# Shaping a minibinder against cutinase

The starting design is a 64-residue minibinder that sits with its first strand paired to a strand of its target, cutinase from the Colletotrichum orbiculare species complex. All structures and outcomes here are computed, not measured.

Target: MKACVFLLAASTALAAPLESVGMALRSDLGSFPLAELEEYYKTAYSIKPSNVDSLHPTISKRQYSGDTFNQLTDGTPCRKVTLIYARGTTQDGNVGDAASEGPTFFNALAARIGASNLAVQGVDYAANIFGFLAGGDAAGSTTMANLVSRAASQCPNTKIVLSGYSQGGQLVHNAAAKLTTALINRISADL

Starting design: MDLIIVEFGVFDPDDERWKRDLESNPNIKVLDVSDGDAPPYYLSDDDLDDDAMQEVYDVIESEL

Predicted complex (target, then binder):
């Protein structure tokens, strides 16, 4: 369980002065292949969409061509499906760029159900390696759970889809645990 | 069905228990689109099952 030892070291680092922790973590991360991972993701996502996007301004049928969407919180009217999505580690915006897993999923879904029936809300969170190694960013996990509760309250007839990629998937698991507790309490209150 | 959870990766510990606990509520459904062998810490596009993704679209569409 090498990850447990690393997480304990990070926990111990939280007990130390923050600047001390930051320097130690930067030193450890210096041996971790962050630059290669970032280049891999840039290469994987920059090959298709930026070239296609420059050709697509006149065929803007793809609703999710950016990296940031806030259709639950920005005044968009309630739609039949509300998708709350957390991007992966190092991805841009709150859903990742247009070639990433999120927008690829949203655009395919919008094509199937109609773009006017889908509202997408990204989860604003740091999406860094430290959150990933800790089992999902804690603040992001809470934000995701709160967005689900907001969707249920603000849009009582919407179907809520909860999803995430990589660390975003860790946020889904963490948020679902919080939501299970809230659902149990709500059922008990009705009895 | 009020909540659909779409998993884009294998989430290792107690995933079957986690899914079972959630789906004990009839308003919750969990859909897993990973190929089952992908590590939970480092996913790529190759880790997604295309047939499972079509089922996700079908399930969501059926809720309209």
């Amino acid at each position: 369980m090498k990850a447990c030892v690393f997480l304990l070291a990070a926990s111990t680092a939280l007990a130390a002065p923050l600047e001390s922790v930051g320097m130690a973590l930067r030193s450890d991360l210096g041996s971790f292949p962050l630059a290669e991972l970032e280049e891999y993701y840039k290469t994987a996502y920059s090959i298709k969409p930026s070239n296609v996007d420059s050709l697509h301004p006149t065929i803007s049928k793809r609703q999710y061509s950016g990296d940031t969407f806030n259709q639950l919180t920005d005044g968009t009217p309630c739609r039949k499906v509300t998708l709350i999505y957390a991007r992966g580690t190092t991805q841009d915006g709150n859903v990742g760029d247009a070639a990433s897993e999120g927008p690829t999923f949203f655009n395919a879904l919008a094509a199937r159900i109609g773009a006017s029936n889908l509202a997408v809300q990204g989860v604003d969170y740091a999406a860094n390696i430290f959150g990933f190694l800790a089992g999902g960013d804690a603040a992001g996990s809470t934000t995701m759970a709160n967005l689900v509760s907001r969707a249920a309250s603000q849009c009582p007839n919407t179907k809520i889809v909860l999803s995430g990629y990589s660390q975003g998937g860790q946020l889904v698991h963490n948020a679902a645990a919080k939501l299970t507790t809230a659902l149990i309490n709500r059922i008990s209150a009705d009895l | 069905m009020d909540l659909i959870i779409v998993e884009f990766g294998v989430f290792d510990p107690d995933d079957e228990r986690w899914k079972r606990d959630l789906e004990s509520n009839p308003n919750i459904k969990v859909l897993d689109v990973s190929d089952g062998d992908a590590p939970p810490y480092y996913l790529s596009d190759d880790d997604l099952d295309d047939d499972a993704m079509q089922e996700v679209y079908d399930v969501i569409e059926s809720e309209l």

Binder Ile4 and Val6 make the pairing, through backbone hydrogen bonds to target Ile160 and Leu162. The binder's first helix rests on target His173 and Ala176, and its second covers target Phe105, Leu109 and Arg112. Each round mutates the parent, the best binder so far.

## Round 1

Are leucine 3 to glutamate and aspartate 45 to proline a help, a hindrance, or neither?

Result: A predicted hindrance. Leu3 packs against target Ile160, a nonpolar partner that probably suits glutamate poorly. No reliable pose emerges to confirm this.

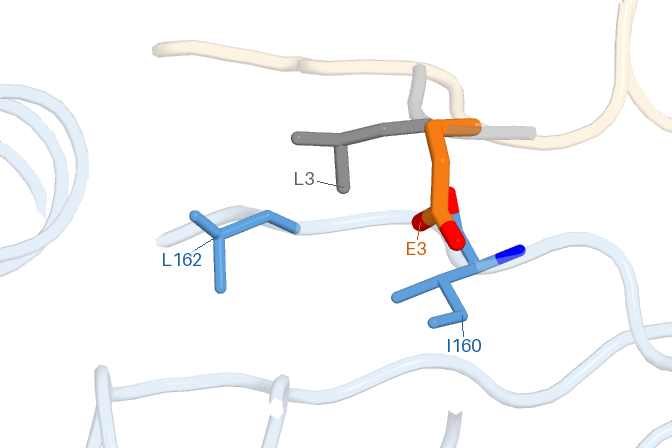
Leucine 3 to glutamate near target Ile160 and Leu162, with the old side chain gray, the new orange and target residues blue. Here and below, any dashes link polar atoms that lie close in one sampled model; the text counts only contacts that most of the models share.

## Round 2

What happens with serine 44 to isoleucine and methionine 53 to isoleucine?

Result: Predicted binding weakens. The parent's Ser44 backbone hydrogen-bonds to target Tyr165, and Met53 lies against target Phe105. Branched isoleucine may fit less easily, though the variant's placement is uncertain.

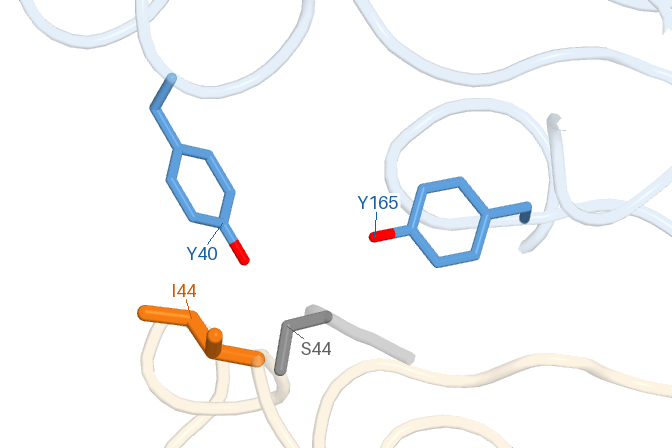
Serine 44 to isoleucine near target Tyr40 and Tyr165.

## Round 3

Following tyrosine 42 to phenylalanine and leucine 43 to alanine, how does the binder compare with the parent?

Result: It is predicted to bind comparably, so the parent stays. In a shifted pose, Phe42 gains packing against target Phe132 while residue 43 nearly releases target Tyr165, possibly an even trade.

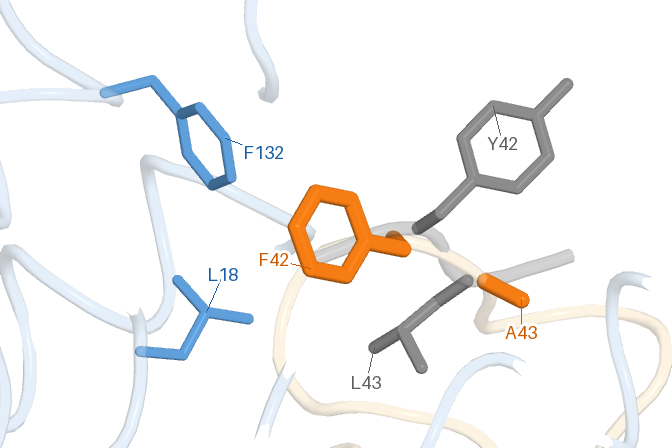
Tyrosine 42 to phenylalanine and leucine 43 to alanine, with target Leu18 and Phe132.

## Round 4

Do methionine 1 to asparagine and leucine 48 to glutamine hurt binding?

Result: No, predicted binding is essentially unchanged, and the parent stays. The binder shifts, and Asn1 hydrogen-bonds to the target backbone around Pro156 while Gln48 grazes target Thr104. Lost bonds to target Lys159 and Tyr165 may offset these gains.

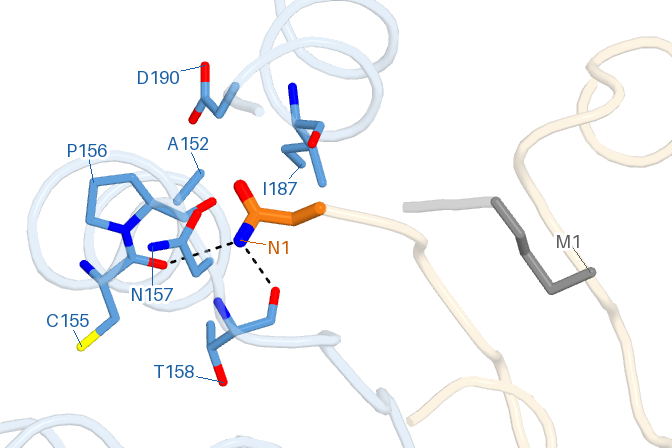
Methionine 1 to asparagine near target Cys155, Pro156, Thr158 and Ile187.

## Round 5

What is the verdict on isoleucine 5 to alanine and phenylalanine 8 to leucine?

Result: A hindrance to predicted binding. Phe8 nestles among target Tyr85, Phe105 and Tyr165, while Ile5 only brushes the target. Losing the ring may matter, but there is no dependable pose to inspect.

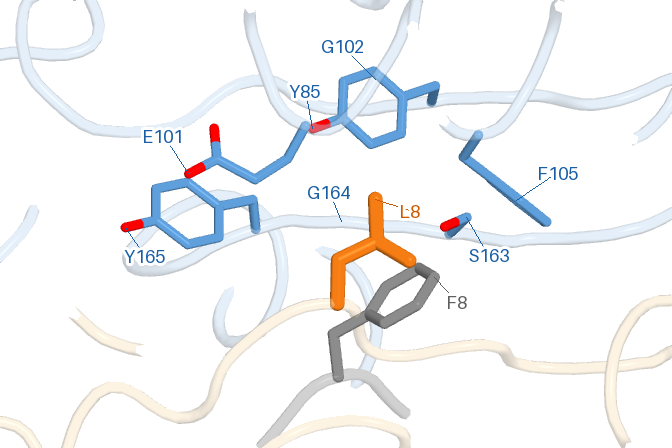
Phenylalanine 8 to leucine among target Tyr85, Phe105 and Tyr165.

## Round 6

What happens with isoleucine 5 to valine and asparagine 25 to methionine?

Result: Modelled binding gets weaker, and the pose becomes uncertain. Both original residues make only glancing contacts, which do not explain the loss.

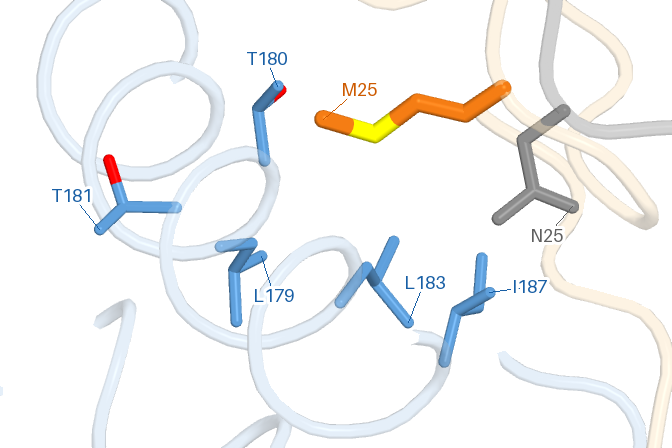
Asparagine 25 to methionine near target Leu183 and Ile187.

## Round 7

After phenylalanine 8 to threonine and glutamate 61 to tryptophan, how does the binder compare?

Result: It is predicted to bind worse, with no convincing pose. Threonine lacks Phe8's aromatic surface, and tryptophan cannot replace Glu61's salt bridge to target Arg112. Either could be responsible.

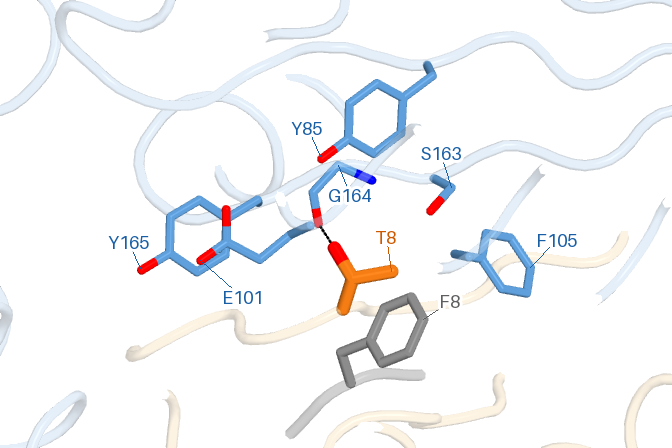
Phenylalanine 8 to threonine among target Tyr85, Phe105 and Tyr165.

## Round 8

Do isoleucine 4 to alanine and tyrosine 41 to phenylalanine hurt binding?

Result: Yes, predicted binding suffers. Ile4 pairs with the target strand, and Tyr41 leans on target Phe132. Alanine favors strands less and might loosen the pairing, though the variant cannot be placed reliably.

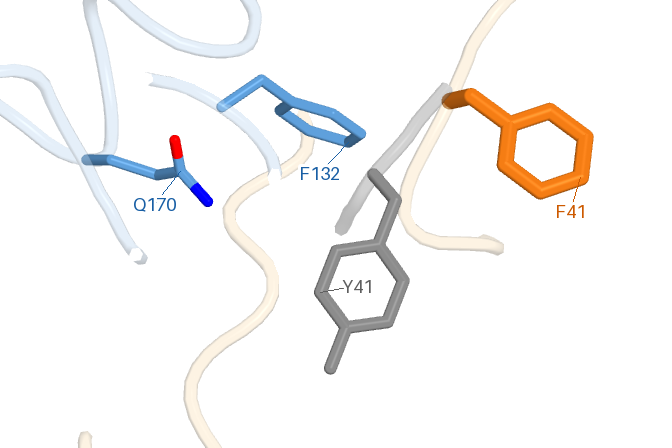
Tyrosine 41 to phenylalanine near target Phe132 and Gln170.

## Round 9

Are tryptophan 18 to asparagine and isoleucine 60 to leucine a help, a hindrance, or neither?

Result: A computed hindrance, with the pose unresolved. Trp18 covers target His173 and Ala176, and Ile60 fits against target Val81, Leu109 and Val161. Shrinking one and reshaping the other may weaken either helix's grip.

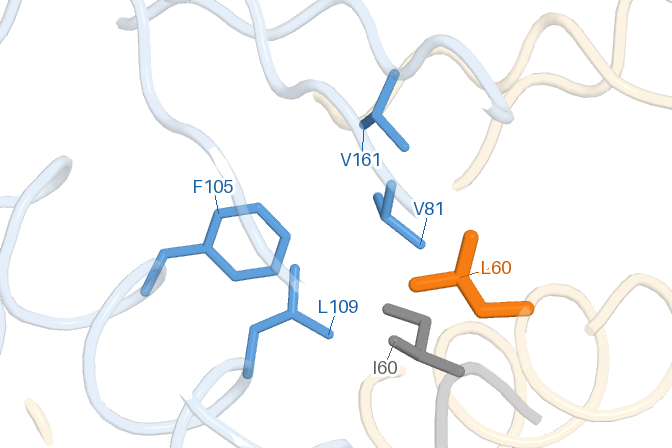
Isoleucine 60 to leucine among target Val81, Leu109 and Val161.

## Round 10

What happens with methionine 1 to proline and aspartate 45 to glutamate?

Result: Predicted binding improves greatly, and this becomes the parent. Asp45 sits near the like charge of target Glu101, whereas Glu45 grazes target Asn51, perhaps easing repulsion. Pro1 gives up a backbone bond to target Lys159.

As the pose shifts, binder Val10 packs against target Gln170 and His173, and the binder's Phe11 backbone bonds to that glutamine. Binder Phe8 leaves target Tyr85 and Tyr165. Neither mutation can be credited alone.

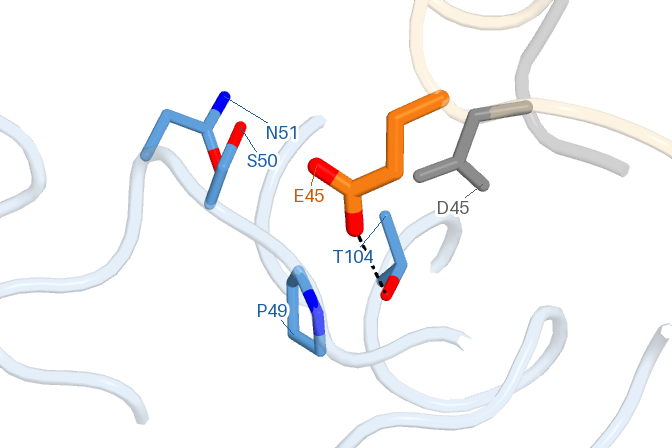
Aspartate 45 to glutamate near target Asn51 and Thr104.

## Round 11

Following phenylalanine 8 to methionine and glutamate 63 to valine, how does the binder compare?

Result: It is predicted to bind far worse. The binder moves, Met8 loses the packing against target Phe105, and Val63 touches target Lys159 without the former salt bridge. Both losses plausibly contribute.

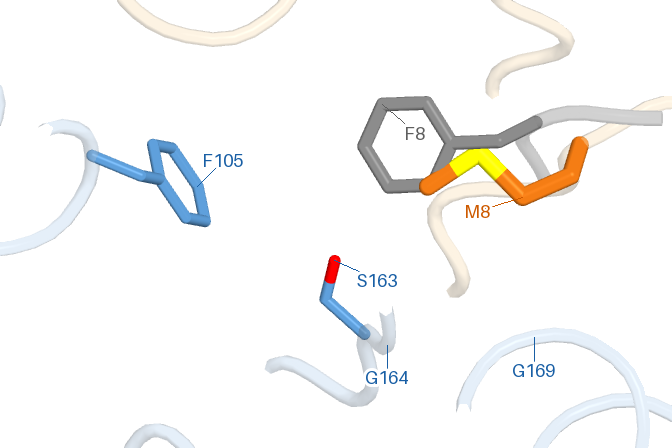
Phenylalanine 8 to methionine near target Phe105, Ser163 and Gly164.

## Round 12

Do leucine 43 to phenylalanine and tyrosine 57 to phenylalanine hurt binding?

Result: No, they are predicted to help, and both enter the parent. Leu43 packs against target Glu101; after a shift, Phe43 also reaches target Thr104 and Phe105. Phe57 keeps tyrosine's partners, so the added ring at 43 may explain the gain, though neither mutation is tested alone.

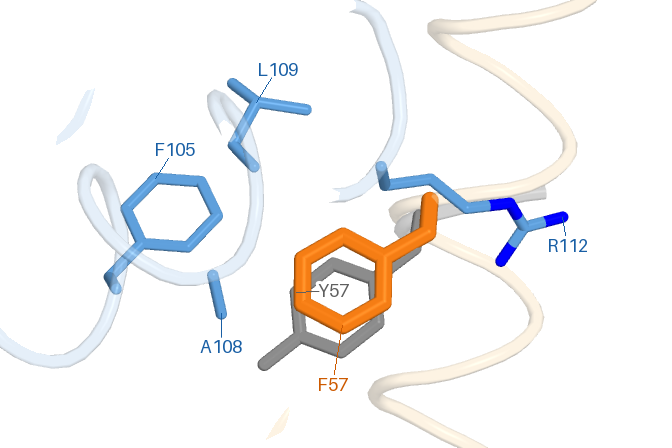
Tyrosine 57 to phenylalanine against target Phe105, Ala108, Leu109 and Arg112.

## Round 13

What is the verdict on leucine 22 to glutamate and aspartate 46 to glutamate?

Result: A large predicted hindrance. Glu22 abandons leucine's contact with target Ala176, and binder Val10 loses its packing too. Residue 46 has no lasting contact either way, so charge at the nonpolar site is the likelier cause.

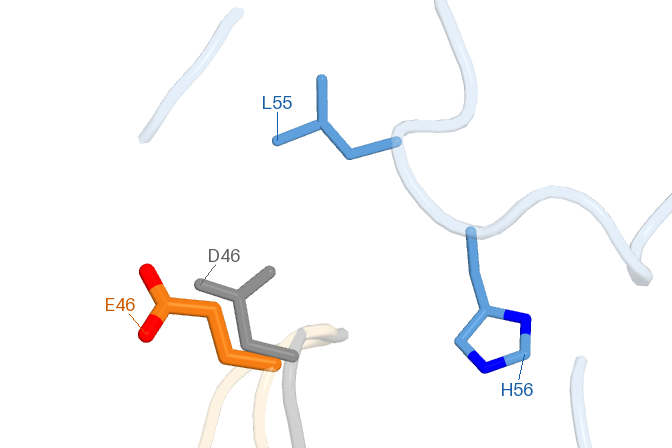
Aspartate 46 to glutamate, with target Leu55 and His56.

## Round 14

What happens with phenylalanine 8 to leucine and phenylalanine 11 to proline?

Result: Computed binding weakens. Leu8 adds packing against target Tyr85 and Tyr165, and Pro11 against target Phe132. However, hydrogen bonds from binder residue 11 to target Gln170 and binder Asp12 to target His173 disappear, perhaps outweighing those gains.

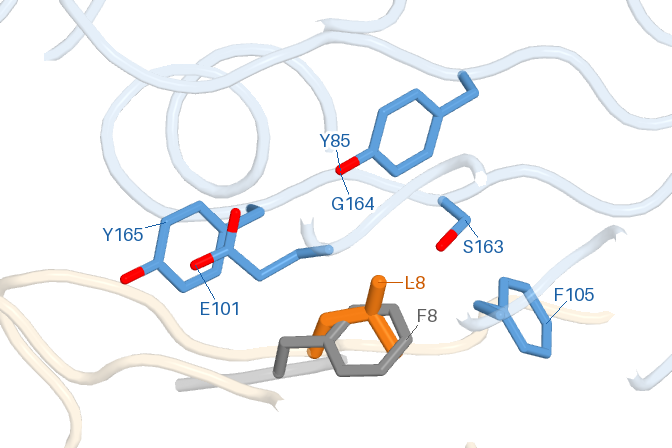
Phenylalanine 8 to leucine among target Tyr85, Phe105 and Tyr165.

## Round 15

After isoleucine 4 to lysine and phenylalanine 57 to tryptophan, how does the binder compare?

Result: It is expected to bind far worse, and has no trustworthy pose. Lysine may unsettle the paired strand, and tryptophan may crowd Phe57's site against target Phe105 and Leu109.

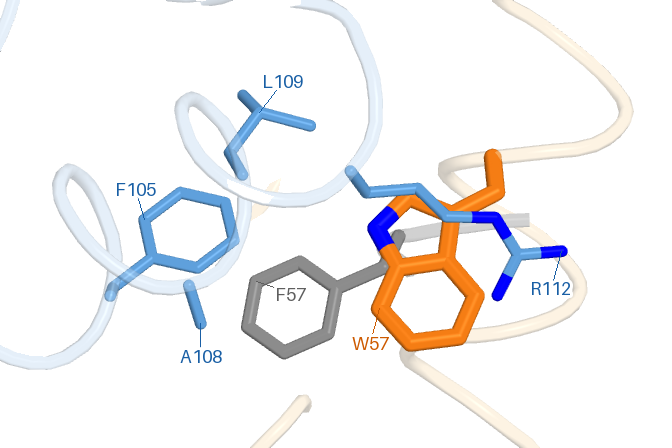
Phenylalanine 57 to tryptophan near target Phe105, Leu109 and Arg112.

## Round 16

Do phenylalanine 8 to leucine and glutamate 63 to alanine hurt binding?

Result: Yes, predicted binding falls sharply. Leu8 again gains packing while bonds to target Gln170 and His173 vanish. Ala63 also forfeits the salt bridge to target Lys159, which may explain the steeper drop than in round 14.

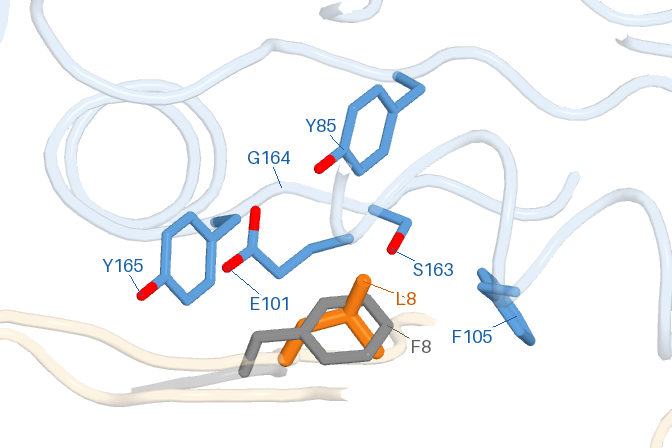
Phenylalanine 8 to leucine near target Tyr85, Glu101, Phe105 and Tyr165.

## What this target wants

The best design comes from round 12. It carries Pro1, Phe43, Glu45 and Phe57, and is predicted to bind far better than the start, in a confidently modelled pose.

Final design: PDLIIVEFGVFDPDDERWKRDLESNPNIKVLDVSDGDAPPYYFSEDDLDDDAMQEVFDVIESEL

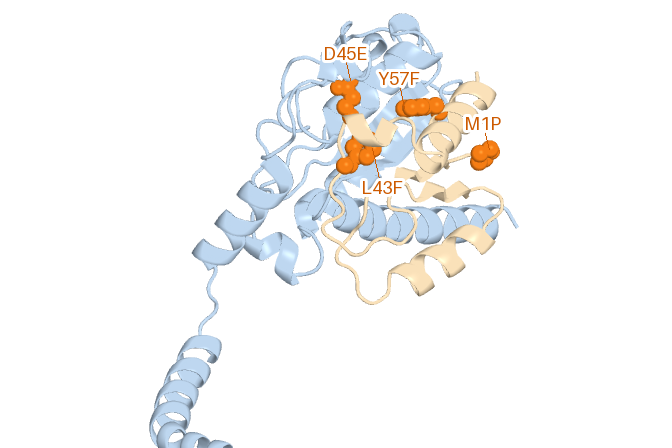
The final complex, with the target pale blue, the binder pale orange and mutated side chains as orange spheres.

The predictions favor strand-forming residues at binder positions 4 and 6, paired with target Ile160 and Leu162. Around target Phe105 and Leu109 they favor nonpolar cover, from binder Phe8, Phe43, Met53, Phe57 and Ile60. Acidic side chains border this patch: binder Asp58 and Glu61 meet target Arg112, and binder Glu63 meets target Lys159. The target helix around His173 takes packing from binder Val10, Trp18 and Leu22, and hydrogen bonds from binder Glu7, Asp12 and Asp15.

Because mutations come in pairs, lessons about single positions remain inferences. The predictions argue against replacing the binder's Phe8, removing its salt bridges, or putting charge at its nonpolar positions 3, 4 and 22.